# Designing an antibody Fv against a Lactobacillaceae cupin

The target was a cupin domain-containing protein from Lactobacillaceae, possibly one domain of a longer chain. The site combined strand segments with nearby helices and loops.

Target sequence: MRLDLKNLINYHDEQISSRFLSDKIGTSAPLTLYAFAANETISNEVSQLQKVFMVLEGQLQVSYATTEREEIATAGELIIVPANEAHNLKALTPCKYFQLELPSNN

Starting Fv: VH: EVQLVQSGAEVKKPGESLRISCKGSGYKFDDYEIEWVRQMPGKGLEWMGDIDPQIGKATYSPSFQGHVTISADKSISTAYLQWSSLKASDTAMYYCARSDEISNWIMDYWGQGTLVTVSS VL: DIVMTQTPLSLPVTPGEPASISCKSSQSLGLYFANKVPLTWYLQKPGQSPQLLIYWGSTRASGVPDRFSGSGSGTDFTLKISRVEAEDVGVYYCQNSQYGRKTFGQGTKLEIK

The two are predicted to dock like this:
């Protein structure tokens, strides 16, 4: 199976779009495709699983709840958030990425 | 302008096969999932599963896994719900609904329903 | 799967009076959008298909009157009707859609009188 991830999701003005792909492709790990309009945010996220954010286009900022760190990724880059670490997401430009949640190796 | 039009009522016997349809119009069919919802006589709504027309893969509620087949033909903007062998307990109203994949949370437009009666 | 439990199952109301419907989930909701809850309310009027009322926990769908409001977080959610009208009769359903999997509450039948 081959999927063109950027074409599976569309931008909407002042909106966040998402598609839940896990069950469709037969993976047990949560896999979600996102499209953020510029400056859209998700705040106060935390997971018992490690999160992997793989940027497909645009610029994604991940900041941590302590506000001491932030990371910015563009196309072809990914950001890894450890399990149980609270974080925020912001699209600095219109941004498409996918998110995978995985058990960590301790 | 968005419409989901379902195939007509069916009267069947146990053991027969059946496929009912849901045709979407007035929107880009491939950008949305189609959900199937059962309502048994006098009962509430039950989510059966959905189909992603772009991927061509369905997701099923555990209660319906292995009992029905959900599919789509995007060339004619149509989703299907299918039984290989009907049971009397399949007697119900069946709705299709469009899922707003942009929000991933809602069934914003619903079909008119297809009444399926299975009796010996 | 997440079980959604509605109370009451039957709700007789005098026109002009408020109504309140509770929906409880077996697990906490809200894992996708910190400020958006994957909880939706539908109304099925007699003889009709279900129709969308409220999504994201509290956002009214287009054309839904201001007398309808949704609230709640975690496991406890509420639909309120500030002044019930005759056209509001029908069965109200809450629905979870976390991770794209959907489960409905049992329904609450709202009746006049």
């Amino acid at each position: 199976m081959r999927l063109d991830l950027k074409n599976l999701i569309n931008y909407h003005d002042e909106q966040i779009s998402s598609r839940f792909l896990s069950d469709k492709i037969g993976t047990s790990a949560p896999l979600t495709l996102y499209a953020f309009a510029a400056n859209e945010t998700i705040s106060n996220e935390v997971s018992q699983l490690q999160k992997v954010f793989m940027v497909l286009e645009g610029q994604l900022q991940v900041s941590y709840a302590t506000t001491e760190r932030e990371e910015i990724a563009t196309a072809g880059e990914l950001i890894i958030v450890p399990a149980n670490e609270a974080h925020n997401l912001k699209a600095l430009t219109p941004c498409k990425y996918f998110q995978l949640e995985l058990p960590s190796n301790n | 302008e968005v419409q989901l039009v379902q195939s007509g009522a069916e009267v069947k016997k146990p053991g027969e096969s059946l496929r009912i349809s849901c045709k979407g119009s007035g929107y880009k069919f491939d950008d949305y999932e189609i959900e199937w919802v059962r309502q048994m006589p006098g009962k509430g709504l039950e989510w059966m599963g959905d189909i992603d027309p772009q991927i061509g893969k369905a997701t099923y509620s555990p209660s319906f896994q292995g009992h029905v087949t959900i599919s789509a033909d995007k060339s004619i903007s149509t989703a299907y719900l299918q039984w290989s062998s009907l049971k009397a307990s399949d007697t119900a109203m069946y709705y299709c609904a469009r899922s707003d994949e942009i929000s991933n949370w809602i069934m914003d437009y619903w079909g008119q329903g297809t009444l399926v009666t299975v009796s010996s | 799967d997440i079980v959604m439990t509605q109370t009451p199952l039957s709700l007789p109301v005098t026109p002009g009076e408020p109504a309140s419907i509770s929906c409880k989930s077996s697990q906490s909701l809200g894992l996708y959008f910190a400020n958006k809850v994957p909880l939706t309310w539908y109304l099925q009027k007699p003889g009709q298909s279900p129709q969308l009322l409220i999504y994201w926990g509290s956002t009214r769908a287009s054309g839904v009157p201001d007398r309808f409001s949704g609230s709640g977080s975690g496991t406890d959610f509420t639909l309120k009707i500030s002044r019930v009208e005759a056209e509001d009769v029908g069965v109200y359903y809450c629905q979870n859609s976390q991770y794209g999997r959907k489960t409905f509450g049992q329904g609450t039948k709202l009746e006049i009188k």

Numbering runs sequentially along each chain, without an antibody numbering scheme. Binder residues are labelled VH or VL, and unlabelled residues belong to the target.

The site centered on the strand from Gln15 to Phe20 and the helical Asp23 and Lys24. It also took in residues from Met1 to Glu14 and a second strand around Ile42. All structures and binding outcomes described here were computed, not measured.

## 1. VH E33Y

VH Glu33, in CDR-H1, formed a salt bridge with Lys24. Replacing it with tyrosine was strongly disfavored by the calculation. No reliable pose emerged, so the cause was uncertain: the lost charge pair may have mattered, or the ring may have lacked room. The starting Fv remained the working design.

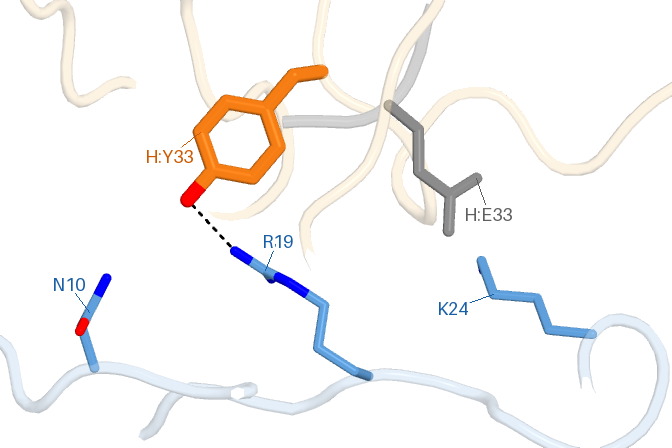
VH E33Y near Asn10, Arg19 and Lys24, with the old side chain gray, the new one orange and target residues blue. In every panel, a dashed line is a polar contact in that particular model; the text follows the consensus of the predictions, so the two can differ.

## 2. VH E33Y and W105L

The same substitution, removing the Lys24 salt bridge, was paired with leucine in place of VH Trp105, a CDR-H3 residue that lay against Phe20. Predicted affinity was higher, and both were carried forward.

VH Tyr33 packed against Arg19 and Lys24, while VH Leu105 kept the Phe20 contact. CDR-H3 gained contacts with Arg19, although VH Asp52 lost its salt bridge there. Since tyrosine alone had fared badly, the smaller residue at VH 105 probably let the loops accommodate the ring. Leucine was never tested by itself.

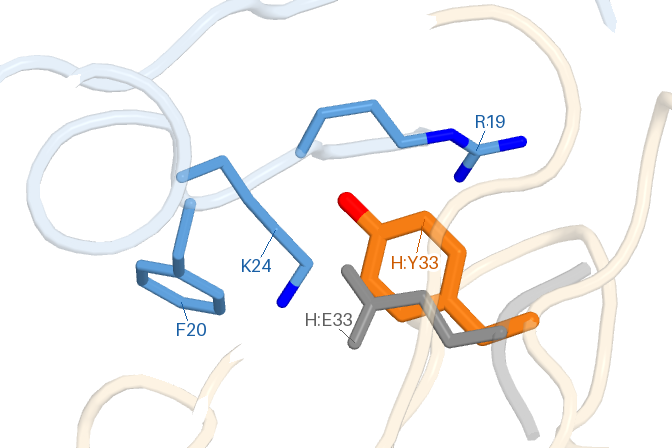
VH E33Y with target Arg19, Phe20 and Lys24.

## 3. VH G56L and I102G, VL A34G and G57A

Of these positions, only VH Ile102 made steady contact, packing on His12 and Gln15 and sharing a backbone hydrogen bond with Ser18. The modelled interface deteriorated, and the working design was unchanged.

VH Gly102 kept the backbone bond but lost the packing, and CDR-H3 lost its recent Arg19 contacts. A new backbone bond from VL Gly34 to Glu45 and the restored VH Asp52 salt bridge apparently did not compensate. Removing the isoleucine side chain was a plausible cause, though it was not isolated.

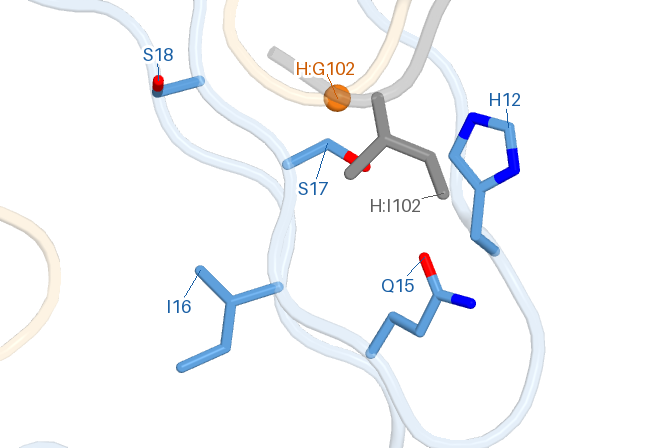
VH I102G beside target His12 and Gln15 through Ser18.

## 4. VH E101Y and VL K36Y

VH Glu101 hydrogen-bonded to Asn10 and His12, packed on His12 and made a backbone bond with Arg19. VL Lys36 only grazed Gln15. The paired tyrosines were predicted to weaken binding sharply and were dropped.

The variant had no dependable pose. The glutamate had much more to lose, so a bulky ring in its polar niche seemed the likelier problem.

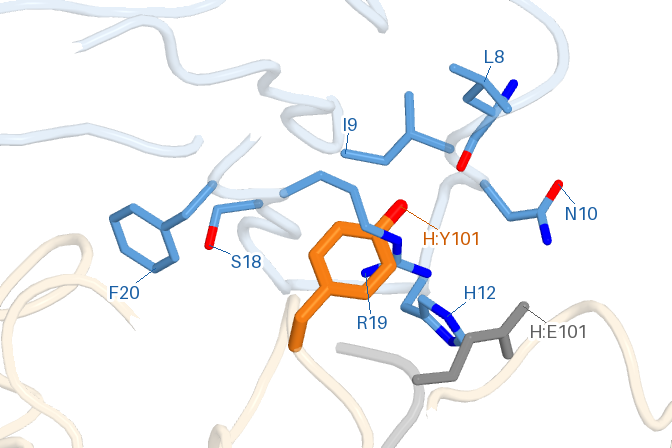
VH E101Y laid onto the earlier design's pose, near target Asn10, His12 and Arg19.

## 5. VH D31K, E101P and N104F, VL L31P

VH Asp31 and VH Glu101 both hydrogen-bonded to Asn10 and made backbone bonds with Arg19, and the latter also held His12. VH Asn104 rested against Arg19, while VL Leu31 had no steady partner. Predicted affinity was far lower, and none of the set was retained.

The complex could not be modelled with confidence. Prolines restrict loop geometry and lack a backbone NH, and the lysine reversed a charge near Arg19. Any of these might have been responsible.

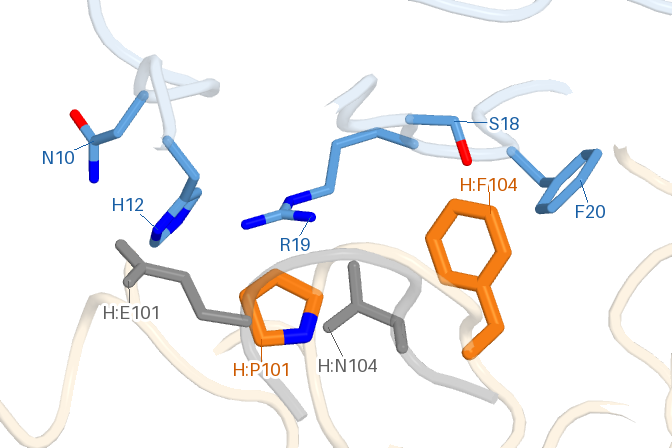
VH E101P and N104F laid onto the earlier design's pose, near target His12, Arg19 and Phe20.

## 6. VH Q54I and L105R

VH Gln54, in CDR-H2, lay against Leu8, and VH Leu105 against Phe20. The calculation heavily disfavored this pair, leaving the working design as it was.

No credible pose was found. Arginine may have brought an unwelcome positive charge toward the basic Arg19 and Lys24, but the isoleucine could also have contributed.

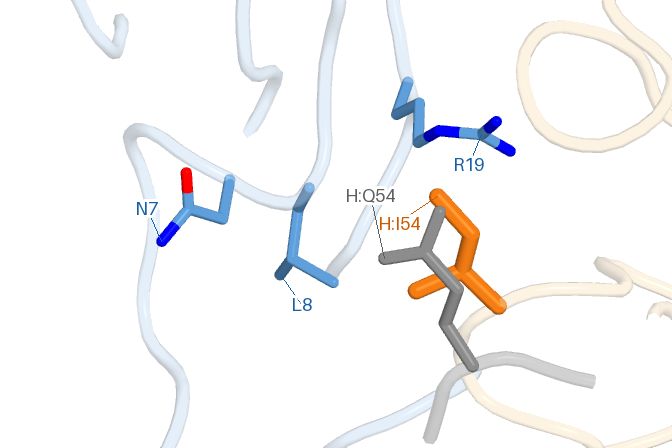
VH Q54I with target Asn7, Leu8 and Arg19.

## 7. VH N104F

VH Asn104, which packed on Arg19, was changed to phenylalanine on its own. This was predicted to boost binding and entered the working design.

The ring also packed on Arg19. VH Tyr33 gained a hydrogen bond to that arginine and VH Asp52 recovered its salt bridge, while a few CDR-H3 contacts lapsed, including VH Leu105 with Phe20. An aromatic face can make a cation–π interaction with arginine, which may explain the gain. In hindsight, the other substitutions probably caused the decline in step 5.

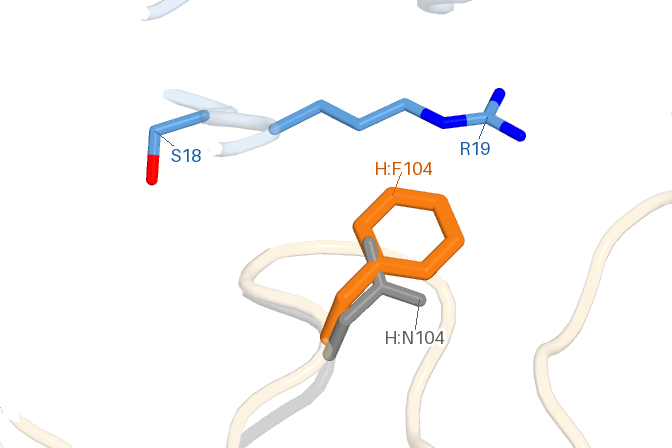
VH N104F beside target Ser18 and Arg19.

## 8. VH F104L

Leucine replaced the VH Phe104 ring that lay on Arg19. The modelled interface deteriorated greatly, so phenylalanine stayed.

With no trustworthy pose, the explanation was tentative. Hydrophobicity alone seemed insufficient: phenylalanine and the earlier asparagine both have flat groups that could lie against arginine, whereas leucine does not.

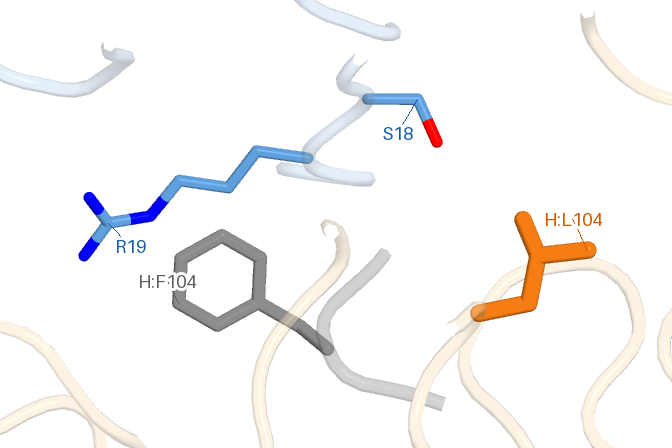
VH F104L laid onto the earlier design's pose, beside target Ser18 and Arg19.

## 9. VH D30N, G56E and K57R, VL F33Y

VH Asp30 and VH Gly56 had no steady contacts. VH Lys57 packed on Met1 and Lys24, and VL Phe33, in CDR-L1, on Ile16. The combination was favored by the calculation and became the working design.

VL Tyr33 packed on Ile16 and Ile42 and hydrogen-bonded to Gln15 and the Ile16 backbone. VH Arg57 kept the lysine's partners, the other two positions stayed out of contact, and VH Gln54 gained a bond to the Asn7 backbone. Tyrosine plausibly suited a patch with both nonpolar side chains and hydrogen-bonding groups, but the credit belonged to the whole set.

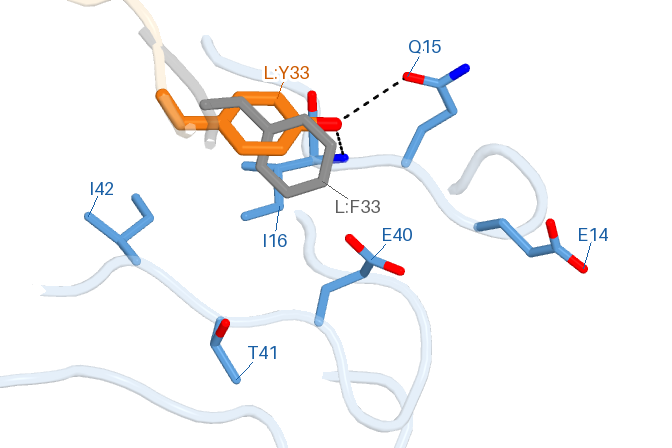
VL F33Y among target Gln15, Ile16 and Ile42.

## 10. VH I55L and VL Y32N

VH Ile55 packed on Leu3 and Leu8, and VL Tyr32 hydrogen-bonded to the backbone of Ile16 and Ser18. Together the substitutions were predicted to diminish binding, and neither was kept.

VH Leu55 preserved both packing partners, but VL Asn32 made no steady contact, and the VH Gln54 bond to Asn7 disappeared. Asparagine was probably too short to reach the strand.

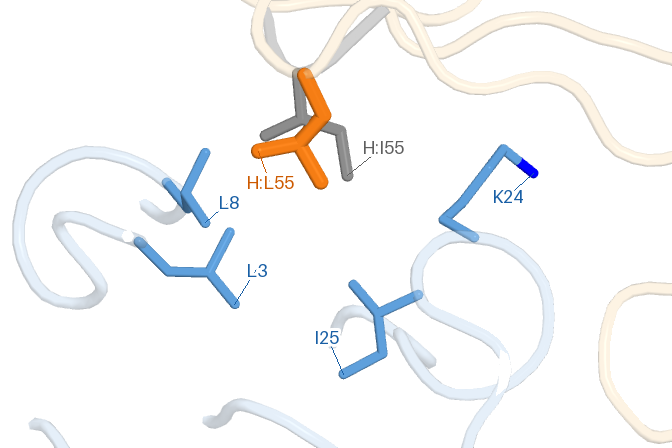
VH I55L with target Leu3, Leu8, Lys24 and Ile25.

## 11. VH D31L, Y33A and I102F, VL Y32N

VH Asp31 only brushed Asn10, while VH Tyr33 packed on Arg19 and Lys24. VH Ile102 touched His12, Gln15 and Ser17, with backbone bonds to Ser17 and Ser18, and VL Tyr32 bonded to the strand's backbone. Predicted affinity fell steeply, and the working design stood.

VH Ala33 and VL Asn32 made no steady contacts, VH Phe102 lost Ser17, and VH Leu31 remained marginal. Several CDR-H2 contacts with Lys24 also vanished. Removing both tyrosines likely weakened separate anchors at once.

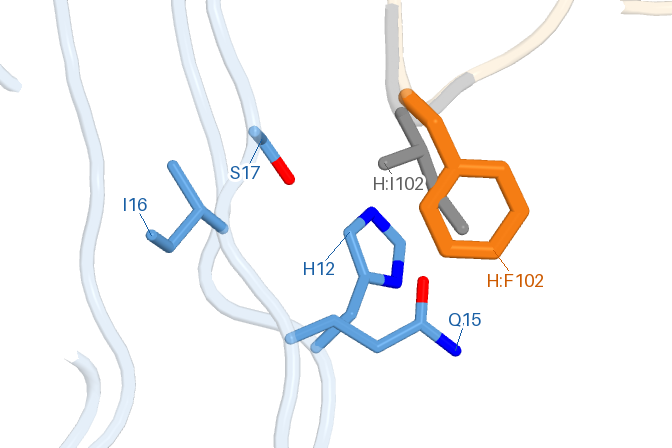
VH I102F beside target His12, Gln15, Ile16 and Ser17.

## 12. VH D50Q, D52E and T59H, VL Y33I

VH Asp50 and VH Asp52 formed salt bridges with Lys24 and Arg19, respectively. VH Thr59 packed on Asp23 and hydrogen-bonded to Lys24, and VL Tyr33 engaged Gln15, Ile16 and Ile42. The calculation strongly disfavored this set, which was discarded.

No convincing pose resulted. Neutralizing one acid, lengthening the other and enlarging the threonine may have disrupted the polar network around Lys24, while isoleucine lacked the tyrosine hydroxyl.

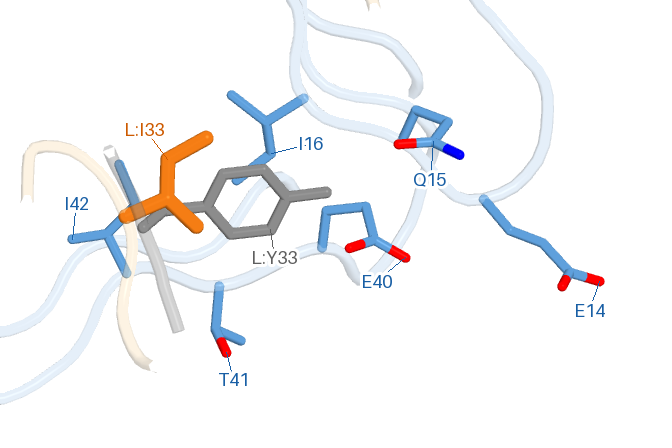
VL Y33I laid onto the earlier design's pose, near target Gln15, Ile16 and Ile42.

## 13. VH N30H, I102T and F104W, VL Y32E

VH Asn30 had no steady partner. VH Ile102 lay along His12 and the strand, VH Phe104 covered Arg19, and VL Tyr32 bonded to the Ile16 and Ser18 backbone. Binding was predicted to weaken greatly, so the working design was retained.

VH Thr102 kept only His12, and VL Glu32 merely skimmed Ile42. VH Trp104 packed on Phe20 instead of Arg19, perhaps because it was too large for the phenylalanine's place. VH His30 gained a backbone bond with Arg19, but VH Tyr33 lost its packing there. The grip on both strand and arginine appeared to have loosened.

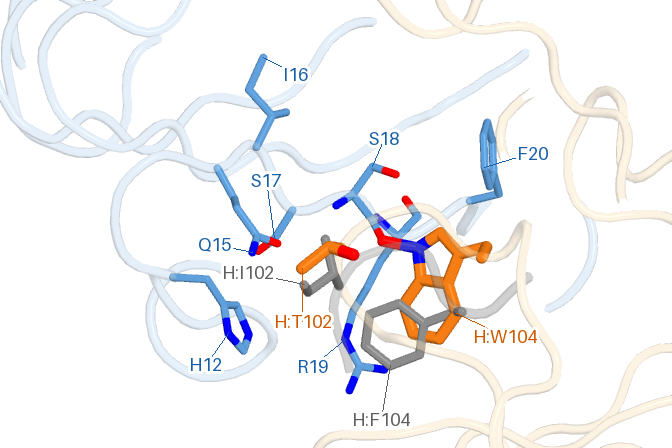
VH I102T and F104W along target His12 and Gln15 through Phe20.

## 14. VH Y33E and F104N, VL Y32E and Y33F

VH Tyr33, VH Phe104 and VL Tyr33 reverted to their starting residues, and VL Tyr32 became glutamate. The VH rings had flanked Arg19, and the VL tyrosines had bonded to the strand's backbone. Predicted affinity was lower, and the substitutions were not adopted.

VH Glu33 formed salt bridges with Arg19 and Lys24, and VH Asn104 touched Arg19 and bonded to the Phe20 backbone. VL Glu32 bonded to Ser18 and Tyr34, while VL Phe33 packed on Ile16, Tyr34 and Ile42. These contacts did not readily explain the decline, though exposed charge pairs may have been worth less than the rings and hydroxyls they replaced.

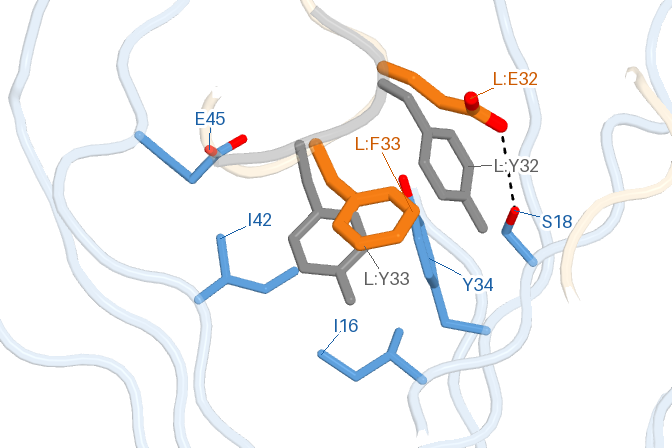
VL Y33F and Y32E, with the old binder laid onto the new pose, near target Ile16, Ser18, Tyr34 and Ile42.

## 15. VH F104S and L105F, VL Y32H and G100L

VH Phe104 packed on Arg19 and VL Tyr32 bonded to the strand's backbone. VH Leu105 and VL Gly100 had no steady contacts. The modelled interface deteriorated severely, and the set was left behind.

VH Phe105 reached Phe20, VL Leu100 reached Asp23, and VH Glu101 gained contacts including a salt bridge with Arg19. However, VH Ser104 and VL His32 fell out of contact, and VH Tyr33 no longer packed on Arg19. The additions apparently could not replace those anchors.

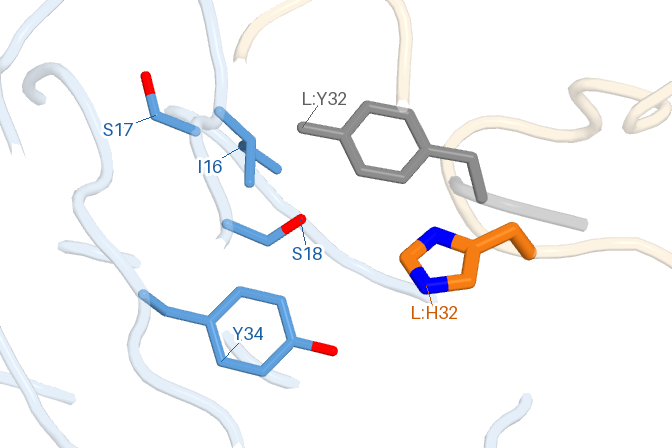
VL Y32H near target Ile16, Ser17, Ser18 and Tyr34.

## The best design and what the target favored

The best design came from step 9 and carried VH D30N, E33Y, G56E, K57R, N104F and W105L with VL F33Y. Its predicted binding was far stronger than that of the starting Fv, although the modelled interface was only moderately confident.

Final Fv: VH: EVQLVQSGAEVKKPGESLRISCKGSGYKFNDYYIEWVRQMPGKGLEWMGDIDPQIERATYSPSFQGHVTISADKSISTAYLQWSSLKASDTAMYYCARSDEISFLIMDYWGQGTLVTVSS VL: DIVMTQTPLSLPVTPGEPASISCKSSQSLGLYYANKVPLTWYLQKPGQSPQLLIYWGSTRASGVPDRFSGSGSGTDFTLKISRVEAEDVGVYYCQNSQYGRKTFGQGTKLEIK

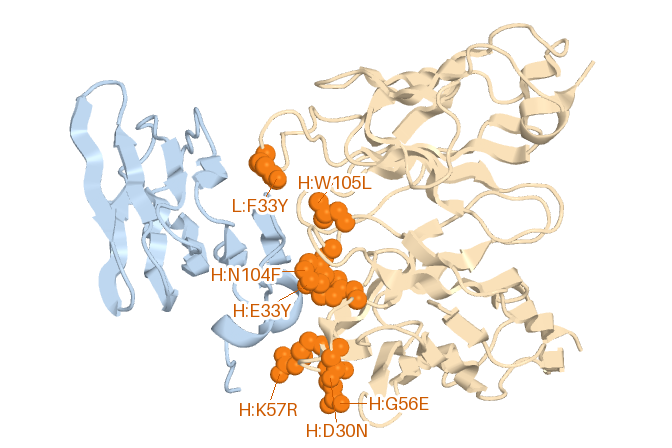
The final complex, with the target pale blue, the binder pale orange and side chains that differ from the start as orange spheres.

The predictions favored aromatic packing around Arg19. Phenylalanine at VH 104 had the most direct support, and tyrosine at VH 33 helped when paired with leucine at VH 105. The best model also surrounded Arg19 and Lys24 with short polar side chains at VH Asp50, VH Asp52 and VH Thr59. VL Arg101 paired with Asp23, and VH Ile55 covered Leu3 and Leu8.

Along His12 and the strand, the predictions favored glutamate at VH 101, isoleucine at VH 102, and tyrosines at VL 32 and VL 33 that could reach the target's backbone. These preferences rested on grouped substitutions and were less certain. The calculations argued most clearly against leucine at VH 104 and against tyrosine at VH 33 while VH Trp105 remained. More tentatively, they disfavored shortening VL Tyr32, replacing VH Glu101 or VH Ile102, and disturbing the polar residues around Lys24.